# Designing a minibinder against a RanBP2-type domain protein

The target is a RanBP2-type domain-containing protein from a Marinimicrobia bacterium, and the sequence here may be just one domain of it. Its binding site spans a helical face and a neighboring region of strand and loops.

Target sequence: MNYQLIYKAANSHEAHFIQGLLKRRSIKSQLLGENLSIAIGELPIEAMQVDILVPKNQLPESEKIISNYEKNLSLDNQDREWKCEKCNKLNPFNFDICWNCKQ

The starting binder is a helical design of 73 residues: SALPDAFIEQFRKYSDPDRLLIQGFISIEWLRRQMGMSNEEILEFYRGVFRALISEEEAEDFIETLREYLYNN

The predicted pose of the binder on its target:
């Protein structure tokens, strides 16, 4: 079965999450580059790029999943968290209202 | 006023299951950093939140996806 590259994840954590998204749709992906961290030993493992490959016959659905992921990630990463001016609690960046004040 | 209720209300607007799961994923580090939650506490927290928003079967599917992420570093 021929596999094709669909995404270059910034690190192993991102790669595994995307693999989970694909698996939910019965798409078996392969990760390349994870094993390079063993040979280096001196670099942070989180900094190593990981290639994500999918079967060629599942490419259209896989690309849709990746596109949706990139759209949602870009929209939600402007600020990692924000502080409520009423109670000073920190909120996740994807919250519209304060979790504590509910305003 | 509890944190689960706030997540339920905030996440209620996401009708697309993939968007909902992604929103859960991107808040994991906030839960870990600001609330001191362990991996298992995060999973149980999200189990409660997702069960309030989607079917039990779909919520368990989401939890399995997050579990794979949390334990496959």
């Amino acid at each position: 079965m021929n596999y094709q590259l669909i995404y270059k994840a910034a690190n192993s954590h991102e790669a595994h999450f995307i693999q989970g998204l694909l698996k939910r749709r019965s798409i078996k992906s392969q990760l390349l580059g994870e094993n390079l961290s063993i040979a280096i030993g001196e670099l942070p493992i989180e900094a190593m790029q990981v290639d994500i490959l999918v079967p060629k016959n599942q490419l259209p659905e896989s690309e849709k999943i990746i596109s949706n992921y990139e759209k949602n990630l870009s929209l939600d990463n402007q600020d990692r968290e924000w502080k409520c001016e009423k109670c000073n609690k920190l909120n996740p960046f994807n919250f519209d209202i304060c979790w504590n004040c509910k305003q | 006023s509890a944190l689960p209720d706030a997540f339920i209300e905030q996440f209620r607007k996401y009708s697309d299951p993939d968007r909902l799961l992604i929103q859960g994923f991107i808040s994991i580090e906030w839960l870990r950093r600001q609330m001191g939650m362990s991996n298992e506490e995060i999973l149980e927290f999200y189990r409660g939140v997702f069960r309030a928003l989607i079917s039990e079967e779909e919520a368990e599917d989401f939890i399995e996806t997050l579990r794979e992420y949390l334990y496959n570093n």

All structures and binding effects described here are computed, not measured. Each variant is built from the best design so far and compared with it. Mutations are always in the binder, and target residues are identified as such.

## Helices 2 and 4 against the target

Changing T to D at position 65, in helix 4, gives a variant that ranks worse. T65 rests against target G20 and R24, but the variant cannot be placed reliably, so its contacts are unknown. A carboxylate may be costly to bury so close to the target helix, even beside an arginine. T65 stays.

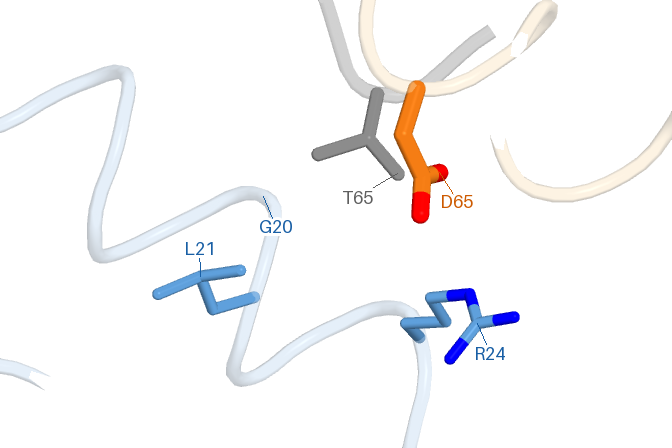
T to D at position 65 near target G20, L21 and R24, with the old side chain gray, the new one orange and target residues blue. These views use one predicted model apiece and draw its polar contacts as dashes; the text counts only contacts that most of the models share.

With F to Y at position 25 and I to L at position 26, both in helix 2, predicted affinity increases. Y25 keeps the contact with target F17 and also reaches target Y69. L26 stays against target N94 while trading target L73 for F93. These conservative changes plausibly refine the fit, though neither can be credited alone. Both are carried forward.

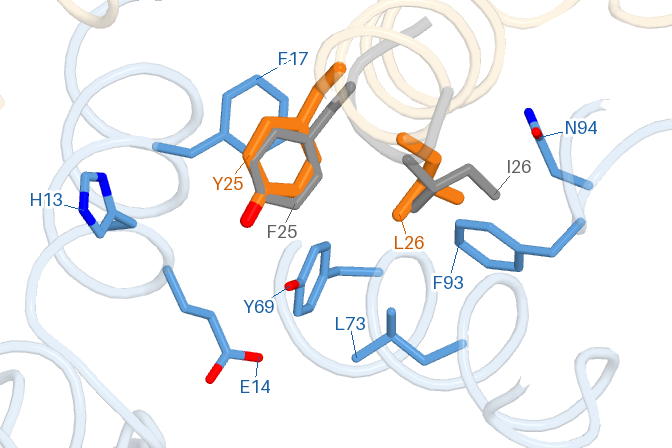
F to Y at position 25 and I to L at position 26, with target F17, Y69, L73, F93 and N94.

A variant with E to R at position 29 and Y to F at position 69 ranks about the same. Position 29, in helix 2, makes no lasting target contact with either charge. In helix 4, F69 keeps target H13 and F17 and adds target H16, suggesting that the ring can do its job without the hydroxyl. Neither mutation is kept.

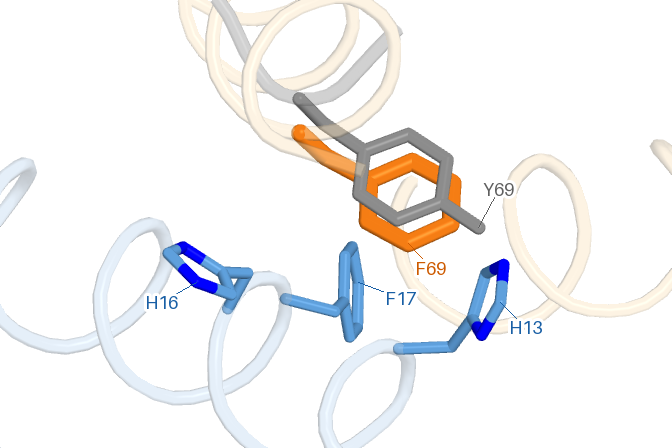
Y to F at position 69, beside target H13, H16 and F17.

Predicted binding hardly changes with R to M at position 33, late in helix 2. The arginine forms a salt bridge with target E81, whereas methionine finds no steady partner. The bridge therefore seems to contribute little, as is common where water competes for the charges. R33 remains.

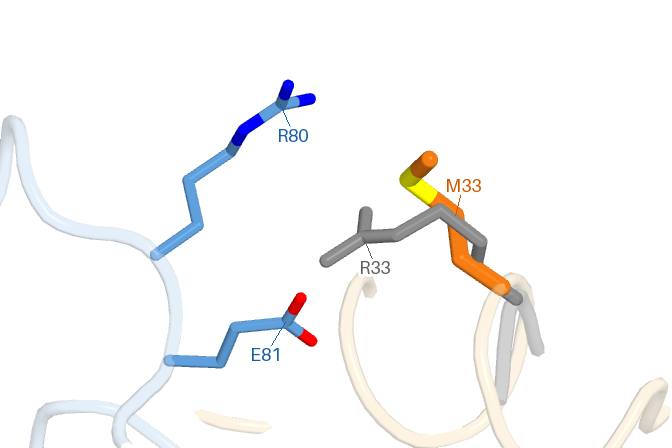
R to M at position 33, with target R80 and E81.

Combining K to R at position 13, W to Y at position 30 and D to Y at position 61 is predicted to weaken binding. Loop residue 13 keeps its salt bridge to target D96. Y30 still lies against target E81, L90, N91 and P92, but replaces packing against target W99 with hydrogen bonds to W99 and the L90 backbone. In helix 4, Y61 exchanges a salt bridge to target R24 for packing there and hydrogen bonds to the target backbone. Binder L21 and T65 also lose target R24, and binder E68 loses target K23. The cost could arise in either region, and all three mutations are dropped.

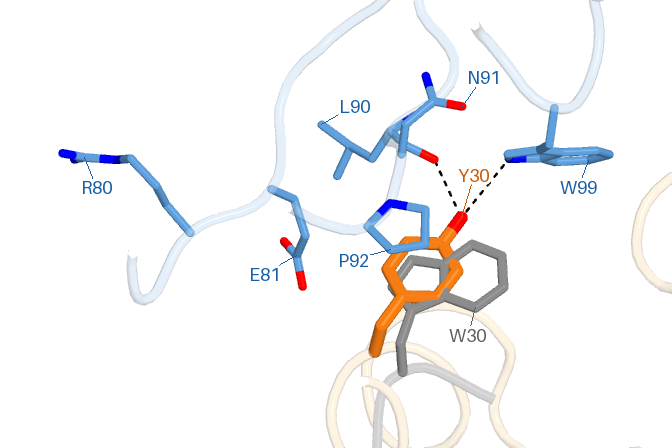
W to Y at position 30, among target E81, L90, N91, P92 and W99.

The variant carrying L to F at position 3, Y to L at position 25 and Y to H at position 69 ranks far worse. Beforehand, L3 in helix 1 touches target W99, while binder Y25 and Y69 both contact target F17. No dependable model of the new complex emerges. Altering both rings around target F17 may be damaging, but the bulkier residue 3 could also be responsible. The set is discarded.

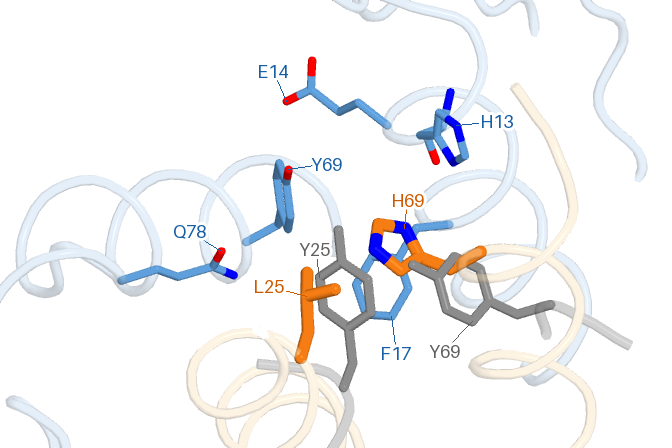
Y to L at position 25 and Y to H at position 69, near target H13, F17 and Y69.

Together, W to L at position 30 and N to Y at position 73 leave the ranking essentially unchanged. Leucine retains the tryptophan's partners except target W99, which binder L3 and A6 also lose. At the binder's C terminus, Y73 leaves target H13 to contact and hydrogen-bond with target H16, while helix 1 picks up target I97 and K102. Gains may offset losses here. Neither mutation is adopted.

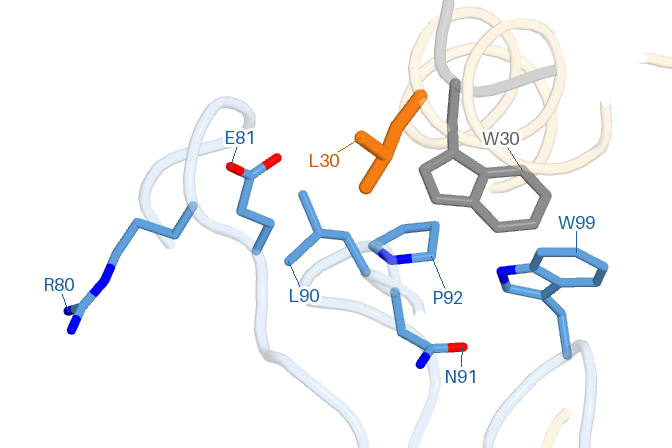
W to L at position 30, with target E81, L90, N91, P92 and W99.

## Around target N72 and N94

Pairing Q to T at position 23 with Y to L at position 25 gives a design predicted to bind more weakly. Q23, in helix 2, hydrogen-bonds to target N72 and N94, linking the two parts of the site. The shorter threonine merely rests against target N94. L25 keeps target F17 but loses target Y69. Lost reach at either position could explain the result, so Q23 and Y25 stay.

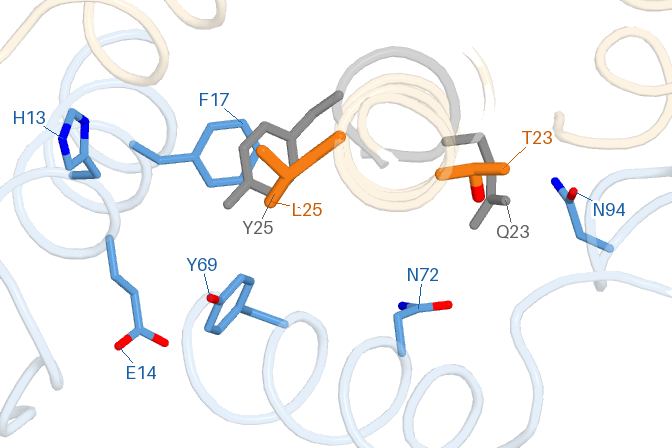
Q to T at position 23 and Y to L at position 25, with target F17, Y69, N72 and N94.

With R to D at position 19, near the start of helix 2, the binder is predicted to bind more tightly. Arginine only grazes target N68 and N72, whereas aspartate hydrogen-bonds to both, and binder L26 gains contact with target L73. A short hydrogen-bond acceptor probably suits these amides better than a long, flexible cation. This becomes the best design so far.

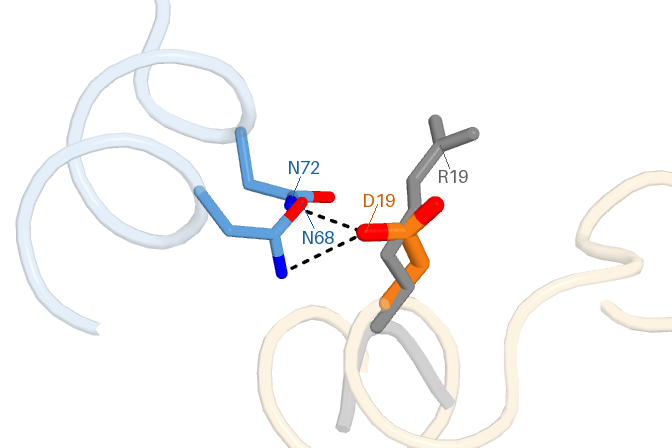
R to D at position 19, facing target N68 and N72.

Predicted affinity decreases sharply with I to M at position 22 and F to Q at position 62. In helix 2, I22 sits among target F17, L21, Y69 and N72; methionine gives up target L21 and reaches target L73, which binder L26 loses. In helix 4, Q62 scarcely reaches target R24, where the phenylalanine had rested. Disturbed hydrophobic packing at either position is a plausible cause. Both mutations are rejected.

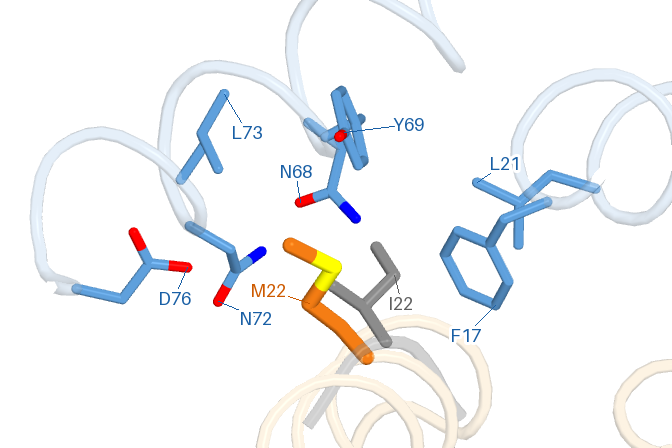
I to M at position 22, surrounded by target F17, L21, Y69, N72 and L73.

A variant with S to H at position 27 and F to I at position 62 ranks better. H27, in helix 2, preserves the hydrogen bond to target N94 and adds contact with target P92. I62 has as little contact with target R24 as glutamine did, so close packing between them appears dispensable. Either mutation could supply the gain, and both are carried forward.

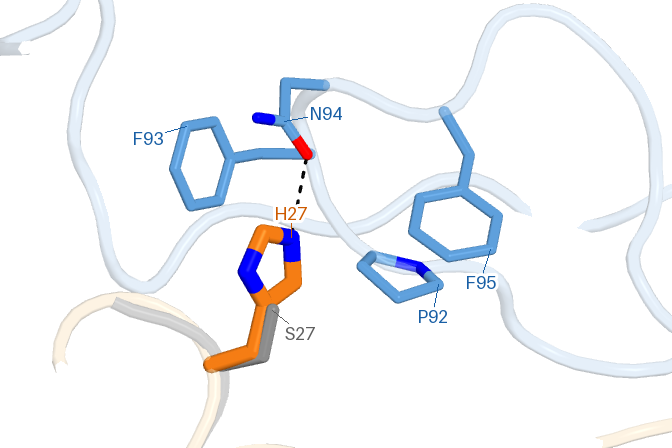
S to H at position 27, beside target P92, F93, N94 and F95.

Making A to G at position 6, H to S at position 27 and D to Q at position 61 increases predicted affinity. G6 gives up close contact with target W99, while further along helix 1, E9 meets target I97 and Q10 gains hydrogen bonds to target D96 and the I97 backbone. Removing the methyl group may let the helix settle against this loop. S27 holds target P92 and N94 just as histidine did, and Q61 loses the salt bridge to target R24. The effects cannot be separated, and all three mutations enter the best design so far.

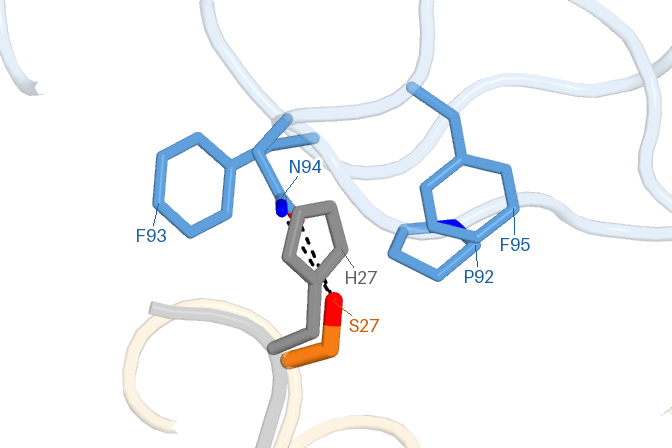
H to S at position 27, beside target P92, F93, N94 and F95.

## The target's helical face and C-terminal loop

On its own, Y to D at position 25 is predicted to bind worse. Aspartate still touches target F17, but a small charged group is probably a poor substitute for a ring against that aromatic surface. Binder N73 also loses contact with target H13. Y25 is retained.

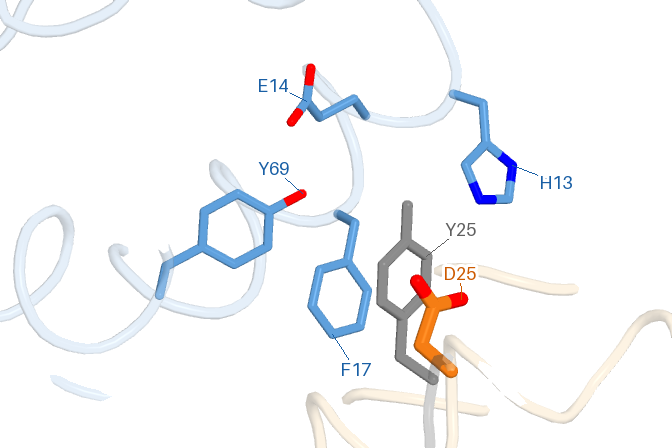
Y to D at position 25, with target H13, E14, F17 and Y69.

The combination of D to E at position 5, Q to N at position 23 and L to K at position 26 ranks about level with the best design so far. Residue 5 only brushes target K102 either way. N23 loses its side-chain hydrogen bond to target N94 but keeps the backbone one, along with the bond to target N72. K26 preserves leucine's contacts, presumably through its hydrocarbon stem, and adds a salt bridge to target D76 and a hydrogen bond to the target N72 backbone. These changes may cancel or may each be small. None is kept.

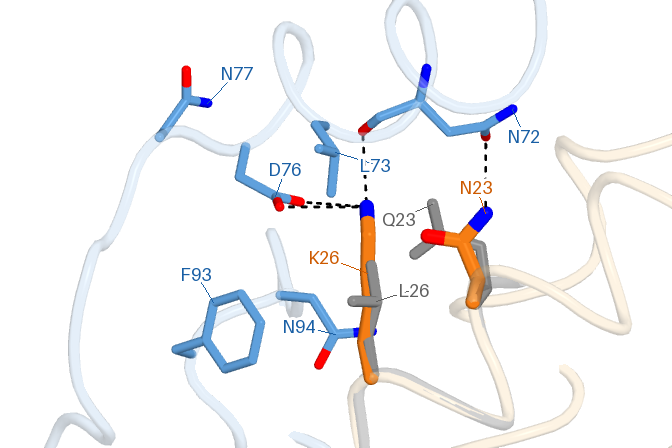
L to K at position 26 and Q to N at position 23, with target N72, L73, D76, F93 and N94.

With G to A at position 6 and D to I at position 18, the design is predicted to bind far more weakly. A6 regains target W99. In helix 2, I18 still touches target R24 and R25 but cannot form the aspartate's salt bridges. Binder D19 also loses its hydrogen bond to target N72, and binder I22 loses target F17. Since earlier designs tolerate A6, the lost charge pairing is the likelier cause, though it is not tested alone. Both mutations are dropped.

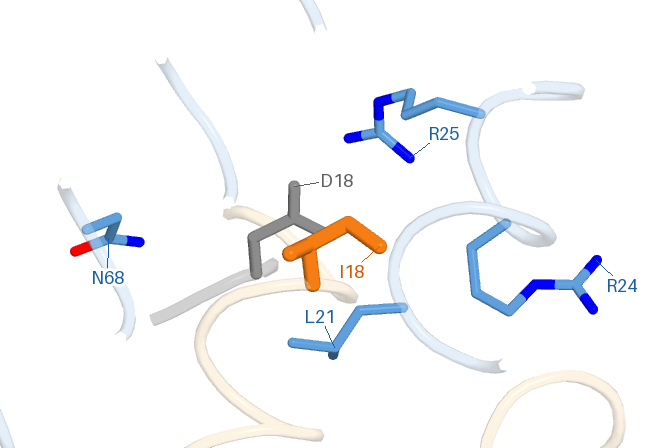
D to I at position 18, near target L21, R24, R25 and N68.

Changing F to V at position 11 along with Q to D at position 61 gives a variant that ranks worse. F11, in helix 1, lies against target F95, while the smaller valine has no steady contact. D61 restores the salt bridge to target R24, but binder E9 loses target I97 and binder R33 loses target E81. The missing aromatic contact may be the cost, although a penalty from aspartate cannot be excluded. Neither mutation is kept.

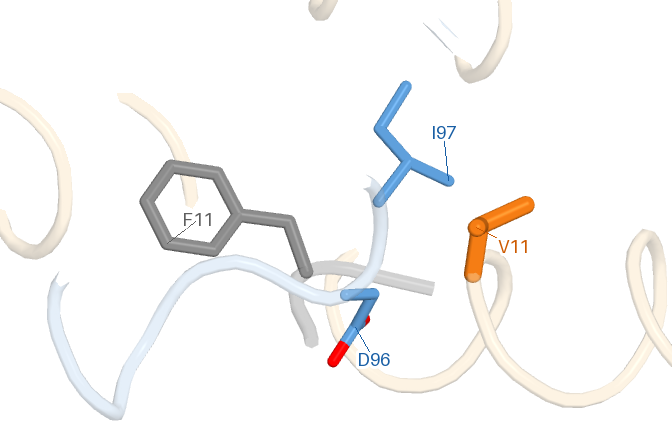
F to V at position 11, with the old binder laid onto the new pose near target D96 and I97.

## The whole interface

The best design overall is: SALPDGFIEQFRKYSDPDDLLIQGYLSIEWLRRQMGMSNEEILEFYRGVFRALISEEEAEQIIETLREYLYNN

It ranks far better than the start, and its interface is predicted with confidence. It carries A to G at position 6, R to D at position 19, F to Y at position 25, I to L at position 26, D to Q at position 61 and F to I at position 62.

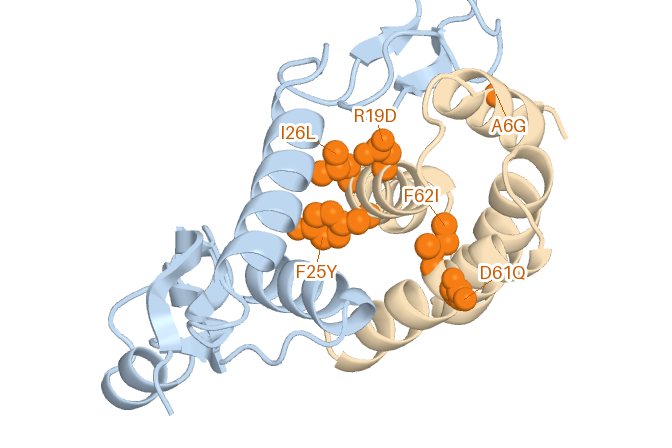
The final complex, with the target pale blue, the binder pale orange and side chains that differ from the start as orange spheres.

The predictions favor a binder whose helix 2 spans both parts of the site. Single mutations give the clearest guidance: aspartate over arginine at 19 for target N68 and N72, tyrosine over aspartate at 25 against target F17, and, in helix 4, threonine over aspartate at 65 beside target G20 and R24.

Combined mutations more tentatively favor an acid at 18 for target R24 and R25, isoleucine at 22 against target F17 and L21, and an amide at 23 between target N72 and N94. Toward the target's loop, they favor a leucine-like hydrocarbon stretch at 26, a hydrogen-bonding residue at 27, and a helix 1 with G6, Q10 and F11. Binder W30 and a ring at 69 make broad contacts, although variants with L30 or F69 hold their rank. Positions 29 and 33 look tolerant, and a salt bridge from 61 appears unnecessary.

The predictions argue against aspartate at 25 or 65 and, less certainly, against a hydrophobic residue at 18, the loss of hydrogen bonding at 23, or small replacements for the rings facing target F17 and F95.